# Mutations in a minibinder against 5-formyltetrahydrofolate cyclo-ligase

The binder covered a mostly helical surface of 5-formyltetrahydrofolate cyclo-ligase from Hyphomicrobiales, where proline, isoleucine, leucine and valine side chains lay alongside acidic and basic ones. Its 80-residue chain met this surface with two helices and the loop between them.

Target sequence: MTSQDIENDELKLAKRAVRKAGLAARATLSPIERIERSLALVDFVEELGVEPGSVIAGFWPIRDEVDPRPLMDALAKAGSSLCLPVVTGDDLVFRRLEKGGPLEPAGFGSMAPGPEADVVHPNVVLVPLSAFDRNCNRIGYGKGFYDRALSDLEKLTDLTAIGVAFAVQEVEEVPMEPHDRQLDGILTDRGLLKAGD

Starting binder sequence: MKTEEEIFTELLLEVLRMAERRDITSRDQVLYIADKFAKAFVQEINPEGSPEHKEKLKKYKKLAKKIGEEYYEEIEKRRQ

Modelled complex:
């Protein structure tokens, strides 16, 4: 085992610990608190500064995640179109979400439009996460789906990536590798934290 | 002394008012929130695995649907 292998293993352990801490903090919220704090996201729609005509990828909340659907609805009312991710192999594909359109299972207990729906390329992505820090660095669930999706989308458009979580999921510092992408902001029940502020 | 059902009703109405203040007022949204609240309430008082969970869940999902429908009807009356 080389010095580099030891440092890589220590980074993996640090990331695992931060993920666990963020998820444990989320688990301290009662189910009712999670509903209330998910509703509070709507208070910050104007702060997001999303232009009308944007294509916004939301997500379908799983387990104890913040529920972004009230926020998504408010963004649609403000003139954006919506899409949801679907797991295809090791990657995400984004399918257009129409009001009242049919939904089907899309991986990991989520729901999304079926294969009849248009595949689209969002310019704004709401990113689920386990933990974040004040520099808008995040830890996901360890599968890399969003990291790959954001990388691909940045090649196509001026992408805005906003993490969405409960405020209690903030940690002191997220361990980062040199190629990890800082998000443009983190939206919580307490407001919008912008990168570079 | 408030009953369990009275506590449920008061808390659900508070959550529905929080949603309404944010213009979350469509019938589907109101009923979705009410159902989600019923699941959350039962999980707090009798978690999954407890002997009363299934029966209370059935009871409170039904009550939530009734309250949600009445709440939506009141929203529509205020708009007319």

All structures and outcomes here were predicted by computation, and experiments might disagree. Each round mutated the best binder so far, called the incumbent, and was judged against it.

## Glutamine 29 to arginine and glutamate 44 to serine

Changing glutamine 29 to arginine and glutamate 44 to serine, both in the binder's second helix, was expected to reduce affinity. Arg29 formed a salt bridge with target Asp73, which glutamine had only grazed. Glu44 had hydrogen-bonded to target Ser30 and rested against Pro31 and Ile32, whereas serine merely brushed Pro31. Binder Ala40 and Gln43 also lost contact with target Ile32 and Pro31, respectively.

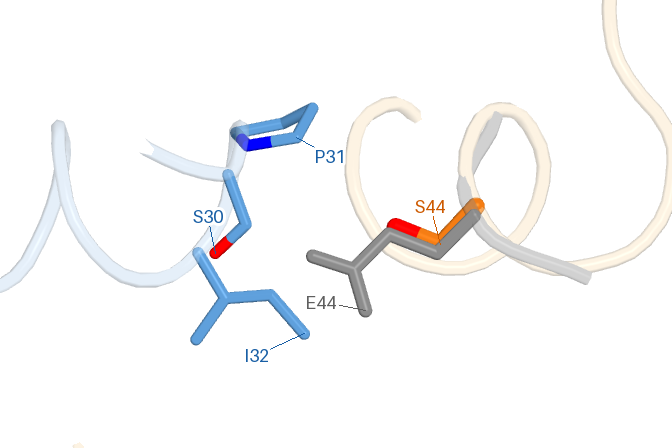
Glutamate 44 to serine, with the old side chain in gray, the new one in orange, and target Ser30, Pro31 and Ile32 in blue. The close-ups each come from a single predicted structure, whose polar contacts are dashed; the description keeps to bonds found in a majority of the models.

## Aspartate 23 to glutamine and glutamate 44 to phenylalanine

The pairing of aspartate 23 to glutamine with glutamate 44 to phenylalanine came out far behind in the prediction. From the binder's loop, Asp23 had made a salt bridge and a backbone hydrogen bond to target Lys77. Glutamine lacks that charge, and phenylalanine cannot replace the hydrogen bond to target Ser30. The variant could not be placed reliably, and neither mutation could be singled out.

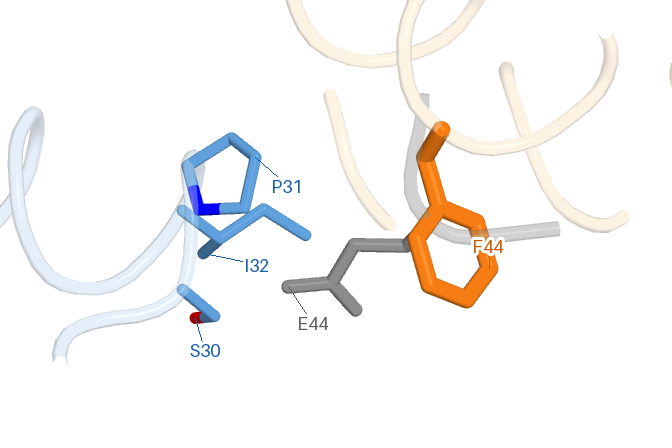
Glutamate 44 to phenylalanine, beside target Ser30, Pro31 and Ile32.

## Glutamine 29 to lysine

Mutating glutamine 29 to lysine was expected to reduce affinity. Lysine turned a marginal contact with target Asp73 into packing and a salt bridge, but brought its positive charge near target Lys77. That repulsion may have outweighed the new pairing.

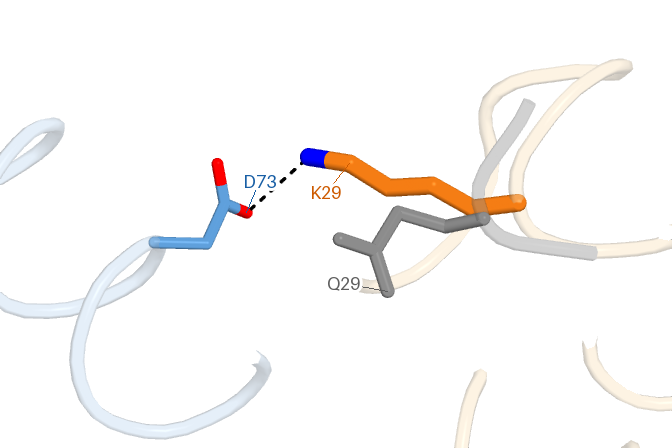
Glutamine 29 to lysine, with target Asp73.

## Lysine 36 to leucine

Changing lysine 36 to leucine, in the second helix, was expected to enhance affinity greatly. Lysine had lain against target Ile35 and formed a salt bridge with Asp67, but sat close to the target's positive Arg69. Leucine kept only the Ile35 contact, probably giving that residue a better nonpolar partner while relieving the repulsion. This variant became the incumbent.

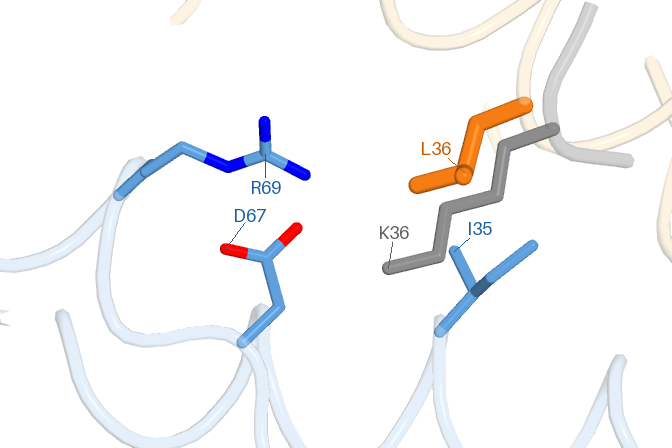
Lysine 36 to leucine, among target Ile35, Asp67 and Arg69.

## Methionine 18 to valine and aspartate 23 to proline

A round combining methionine 18 to valine with aspartate 23 to proline came out far behind in the prediction. Met18, in the first helix, had leaned on target Glu36, and the backbone of Asp23 had hydrogen-bonded to target Lys77. No dependable binding arrangement emerged. Valine's shorter reach, proline's constrained backbone or both may have been responsible.

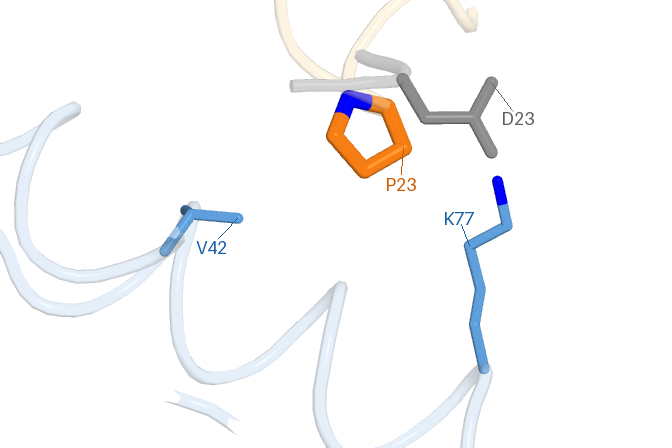
Aspartate 23 to proline, with target Val42 and Lys77.

## Glutamine 29 to glutamate

The mutation of glutamine 29 to glutamate came out behind in the prediction. In this incumbent, Gln29 hydrogen-bonded to target Asp73. Glutamate instead paired with target Lys77 and put a negative charge near Asp73. With opposite target charges so close together, either charge at this position appeared to meet a repelling neighbour.

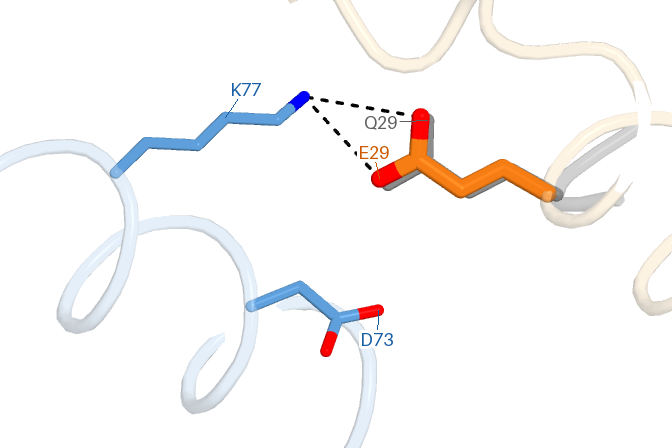
Glutamine 29 to glutamate, near target Asp73 and Lys77.

## Leucine 36 to phenylalanine

Changing leucine 36 to phenylalanine was expected to reduce affinity sharply. The ring kept the contact with target Ile35 and also reached Asp67. Binder Tyr32 traded its hydrogen bond with target Asp67 for one with Asp73, and binder Val15 met target Ile32 and Ile35. Binder Gln43 left target Pro31, and binder Glu44 lost its bond to target Ser30. These scattered changes suggested that the bulky ring shifted the binder.

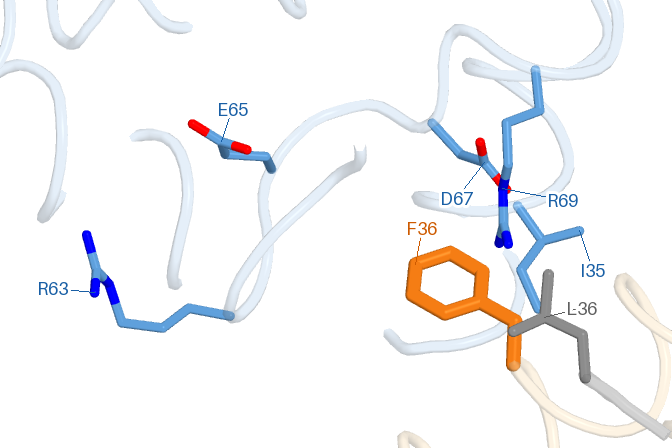
Leucine 36 to phenylalanine, with target residues including Ile35, Asp67 and Arg69.

## Phenylalanine 37 to valine

The mutation of phenylalanine 37 to valine, in the second helix, came out ahead in the prediction. The ring had rested on target Ile32, whereas valine only skimmed Ile32 and Ile35. Binder Leu11 now reached target Ile32, so the smaller side chain may have made room for the first helix. Val37 was carried forward with Leu36.

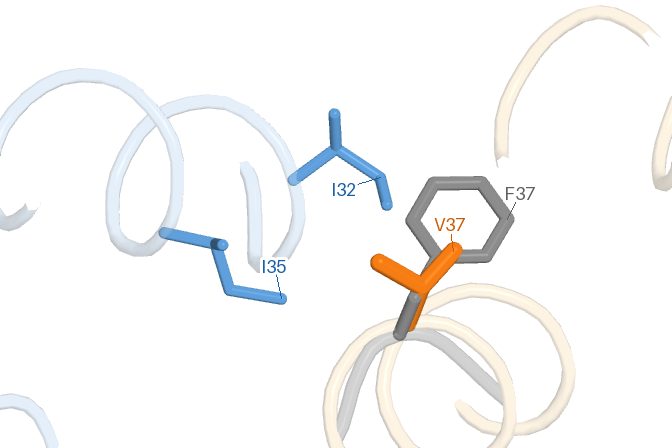
Phenylalanine 37 to valine, beside target Ile32 and Ile35.

## Arginine 22 to tryptophan

Mutating arginine 22 to tryptophan was expected to reduce affinity severely. From the first helix, arginine had contacted target Leu39 and Val42, hydrogen-bonded to the Leu39 backbone and formed a salt bridge with Asp43. The variant's position on the target was uncertain, but a rigid, uncharged ring was unlikely to reproduce those interactions.

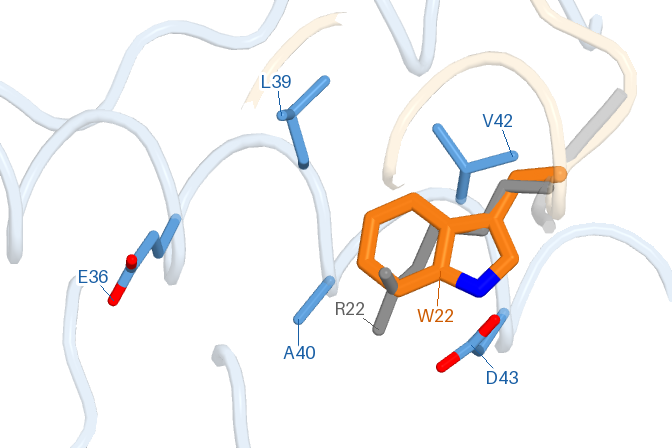
Arginine 22 to tryptophan, with target residues including Leu39, Val42 and Asp43.

## Asparagine 46 to alanine

Changing asparagine 46 to alanine left predicted affinity about the same. Neither side chain at this loop position made a lasting contact with the target, and the incumbent was retained.

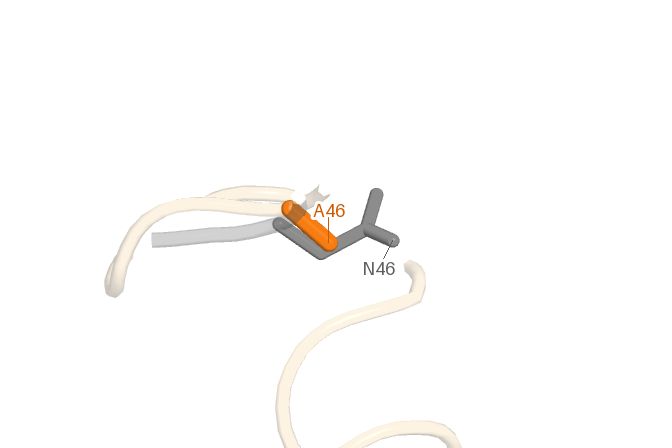
Asparagine 46 to alanine, with no target residue near enough to draw.

## Alanine 40 to valine

The mutation of alanine 40 to valine came out far behind in the prediction. Alanine, in the second helix, had sat against target Pro31 and Ile32. Valine kept both contacts and added Ile35, but its branched side chain probably crowded a space suited to a methyl group.

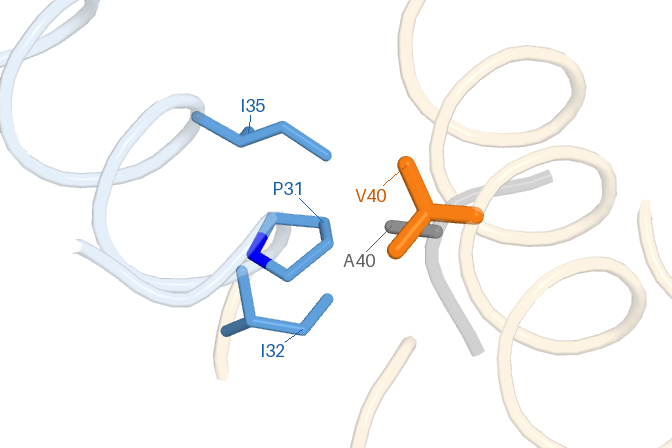
Alanine 40 to valine, against target Pro31, Ile32 and Ile35.

## Alanine 40 to isoleucine

Changing alanine 40 to isoleucine was expected to reduce affinity greatly. Like valine, isoleucine reached target Ile35 as well as Pro31 and Ile32. Both results were consistent with a tight space, although these branched residues also favor helices less than alanine does.

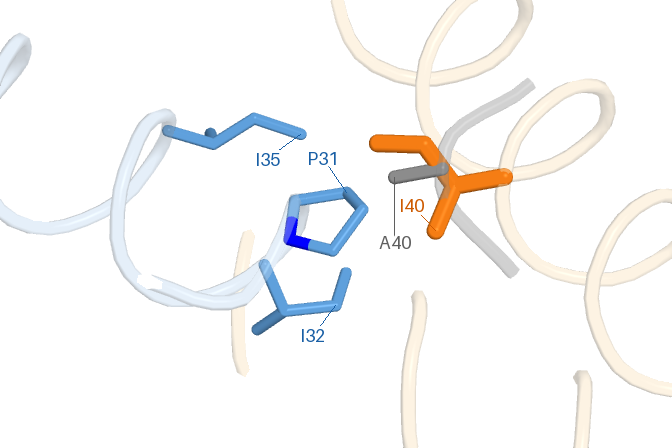
Alanine 40 to isoleucine, against target Pro31, Ile32 and Ile35.

## Leucine 36 to isoleucine

The change of leucine 36 to isoleucine came out behind in the prediction. Both isomers lay against target Ile35, so the contacts did not explain the difference.

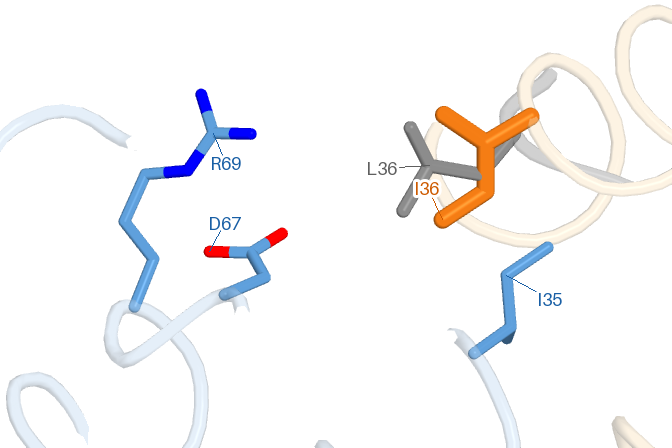
Leucine 36 to isoleucine, with target Ile35, Asp67 and Arg69.

## Alanine 19 to phenylalanine

Mutating alanine 19 to phenylalanine, in the first helix, was expected to reduce affinity sharply. Alanine had nestled against target Leu39. The ring touched both Leu39 and Ile35, but binder Arg22 lost its hydrogen bond to the target's Leu39 backbone, suggesting that the added bulk pushed the helices apart.

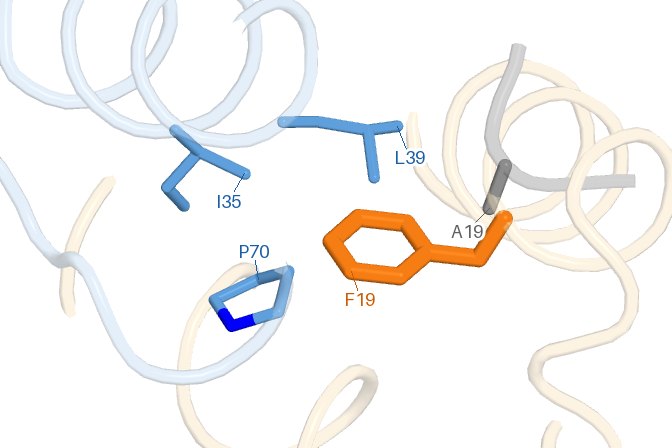
Alanine 19 to phenylalanine, near target Ile35, Leu39 and Pro70.

## Arginine 22 to histidine

The mutation of arginine 22 to histidine came out far behind in the prediction. Histidine still contacted target Leu39 and Val42, but the salt bridge to Asp43 became a hydrogen bond and the bond to the Leu39 backbone disappeared. Binder Ala19 also parted from target Leu39. Together with the tryptophan result, this suggested that arginine's reach and charge mattered.

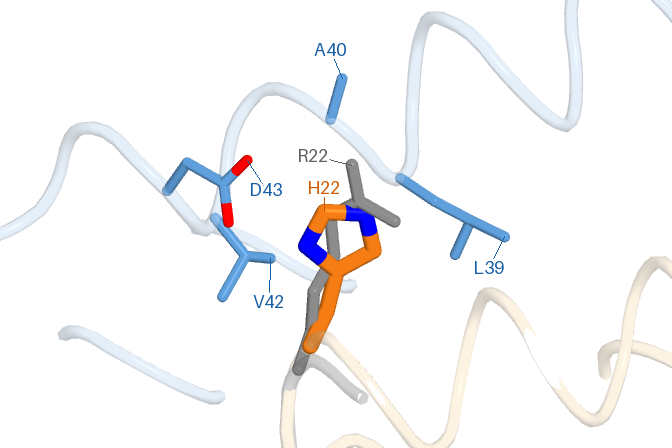
Arginine 22 to histidine, with target Leu39, Ala40, Val42 and Asp43.

## Leucine 11 to tyrosine and tyrosine 32 to histidine

Together, leucine 11 to tyrosine and tyrosine 32 to histidine were expected to reduce affinity. In the first helix, Tyr11 failed to maintain leucine's contact with target Ile32. In the second, Tyr32 had lain along target Arg69 and hydrogen-bonded to it and Asp67, whereas histidine scarcely reached Arg69. Either loss could have contributed.

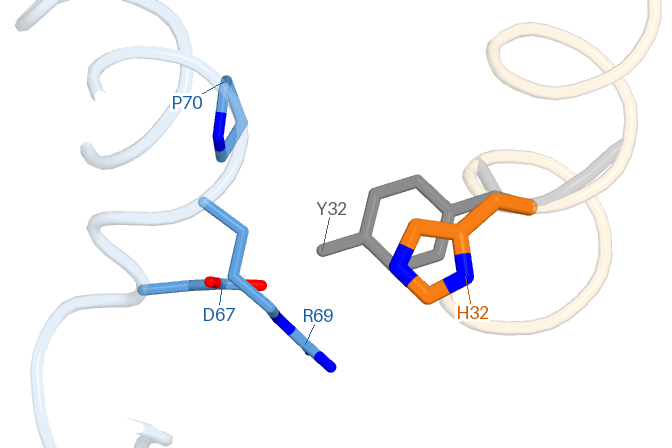
Tyrosine 32 to histidine, beside target Asp67, Arg69 and Pro70.

## Leucine 11 to lysine and tyrosine 32 to phenylalanine

The combination of leucine 11 to lysine and tyrosine 32 to phenylalanine came out ahead in the prediction. Lys11 preserved the contact with target Ile32, presumably through its hydrocarbon stem. Phe32 stayed against target Arg69 without tyrosine's hydrogen bonds. Meanwhile, binder Glu44 gained packing against target Ile32 and a hydrogen bond to its backbone. Neither mutation was tested alone, and both entered the incumbent.

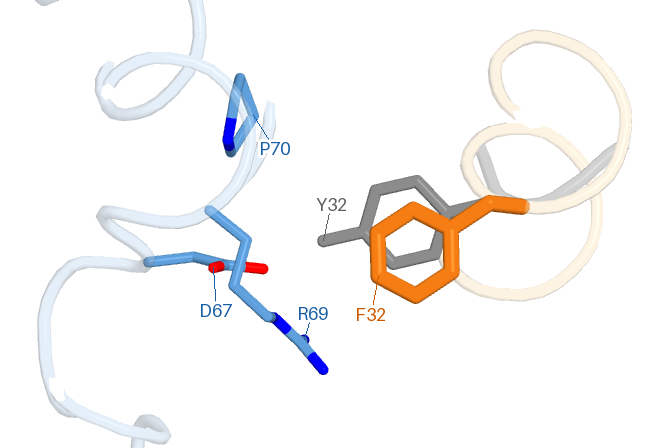
Tyrosine 32 to phenylalanine, beside target Asp67, Arg69 and Pro70.

## Isoleucine 33 to valine

The change of isoleucine 33 to valine came out about level in the prediction. This second-helix residue had only brushed target Leu39, and valine made no persistent contact, so little was apparently lost. The mutation was not kept.

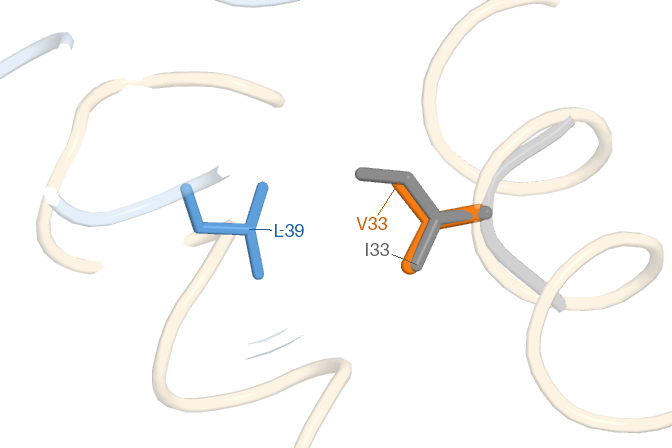
Isoleucine 33 to valine, with target Leu39.

## The resulting design and the target's preferences

The best design carried leucine 11 to lysine, tyrosine 32 to phenylalanine, lysine 36 to leucine and phenylalanine 37 to valine. It came out far ahead of the start in the prediction, with a confidently modelled interface, although binder Glu14 lay near the like-charged target Glu36.

Final binder sequence: MKTEEEIFTEKLLEVLRMAERRDITSRDQVLFIADLVAKAFVQEINPEGSPEHKEKLKKYKKLAKKIGEEYYEEIEKRRQ

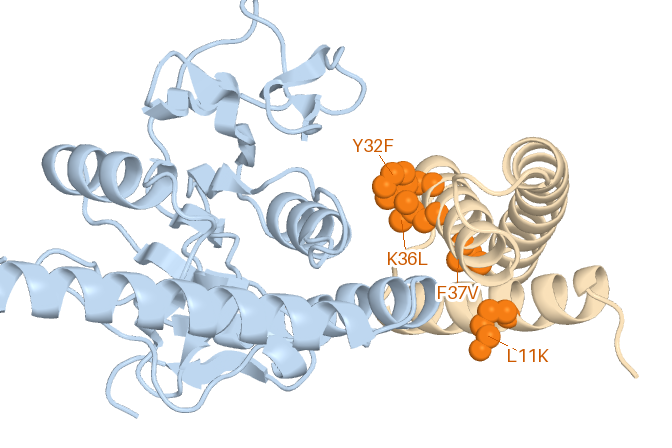
The whole final complex, with the target in pale blue, the binder in pale orange and side chains that differ from the start as orange spheres.

The predictions favored a binder that fitted closely along the target's nonpolar residues: alanine at position 40 against target Pro31 and Ile32, leucine at 36 against target Ile35, and alanine at 19 against target Leu39. Valine was preferred to phenylalanine at 37. Phenylalanine at 32 on target Arg69 and lysine at 11 on target Ile32 were favored as a pair.

Around this core, the predictions favored arginine at 22, which reached both target Asp43 and the Leu39 backbone. They also supported keeping Met18 against target Glu36, Asp23 by target Lys77 and Glu44 by target Ser30, though these were changed only in double mutants. They argued against bulky residues at 19 and 40, lysine, isoleucine or phenylalanine at 36, rings in place of Arg22, and a charge of either sign at 29, where neutral glutamine fared best.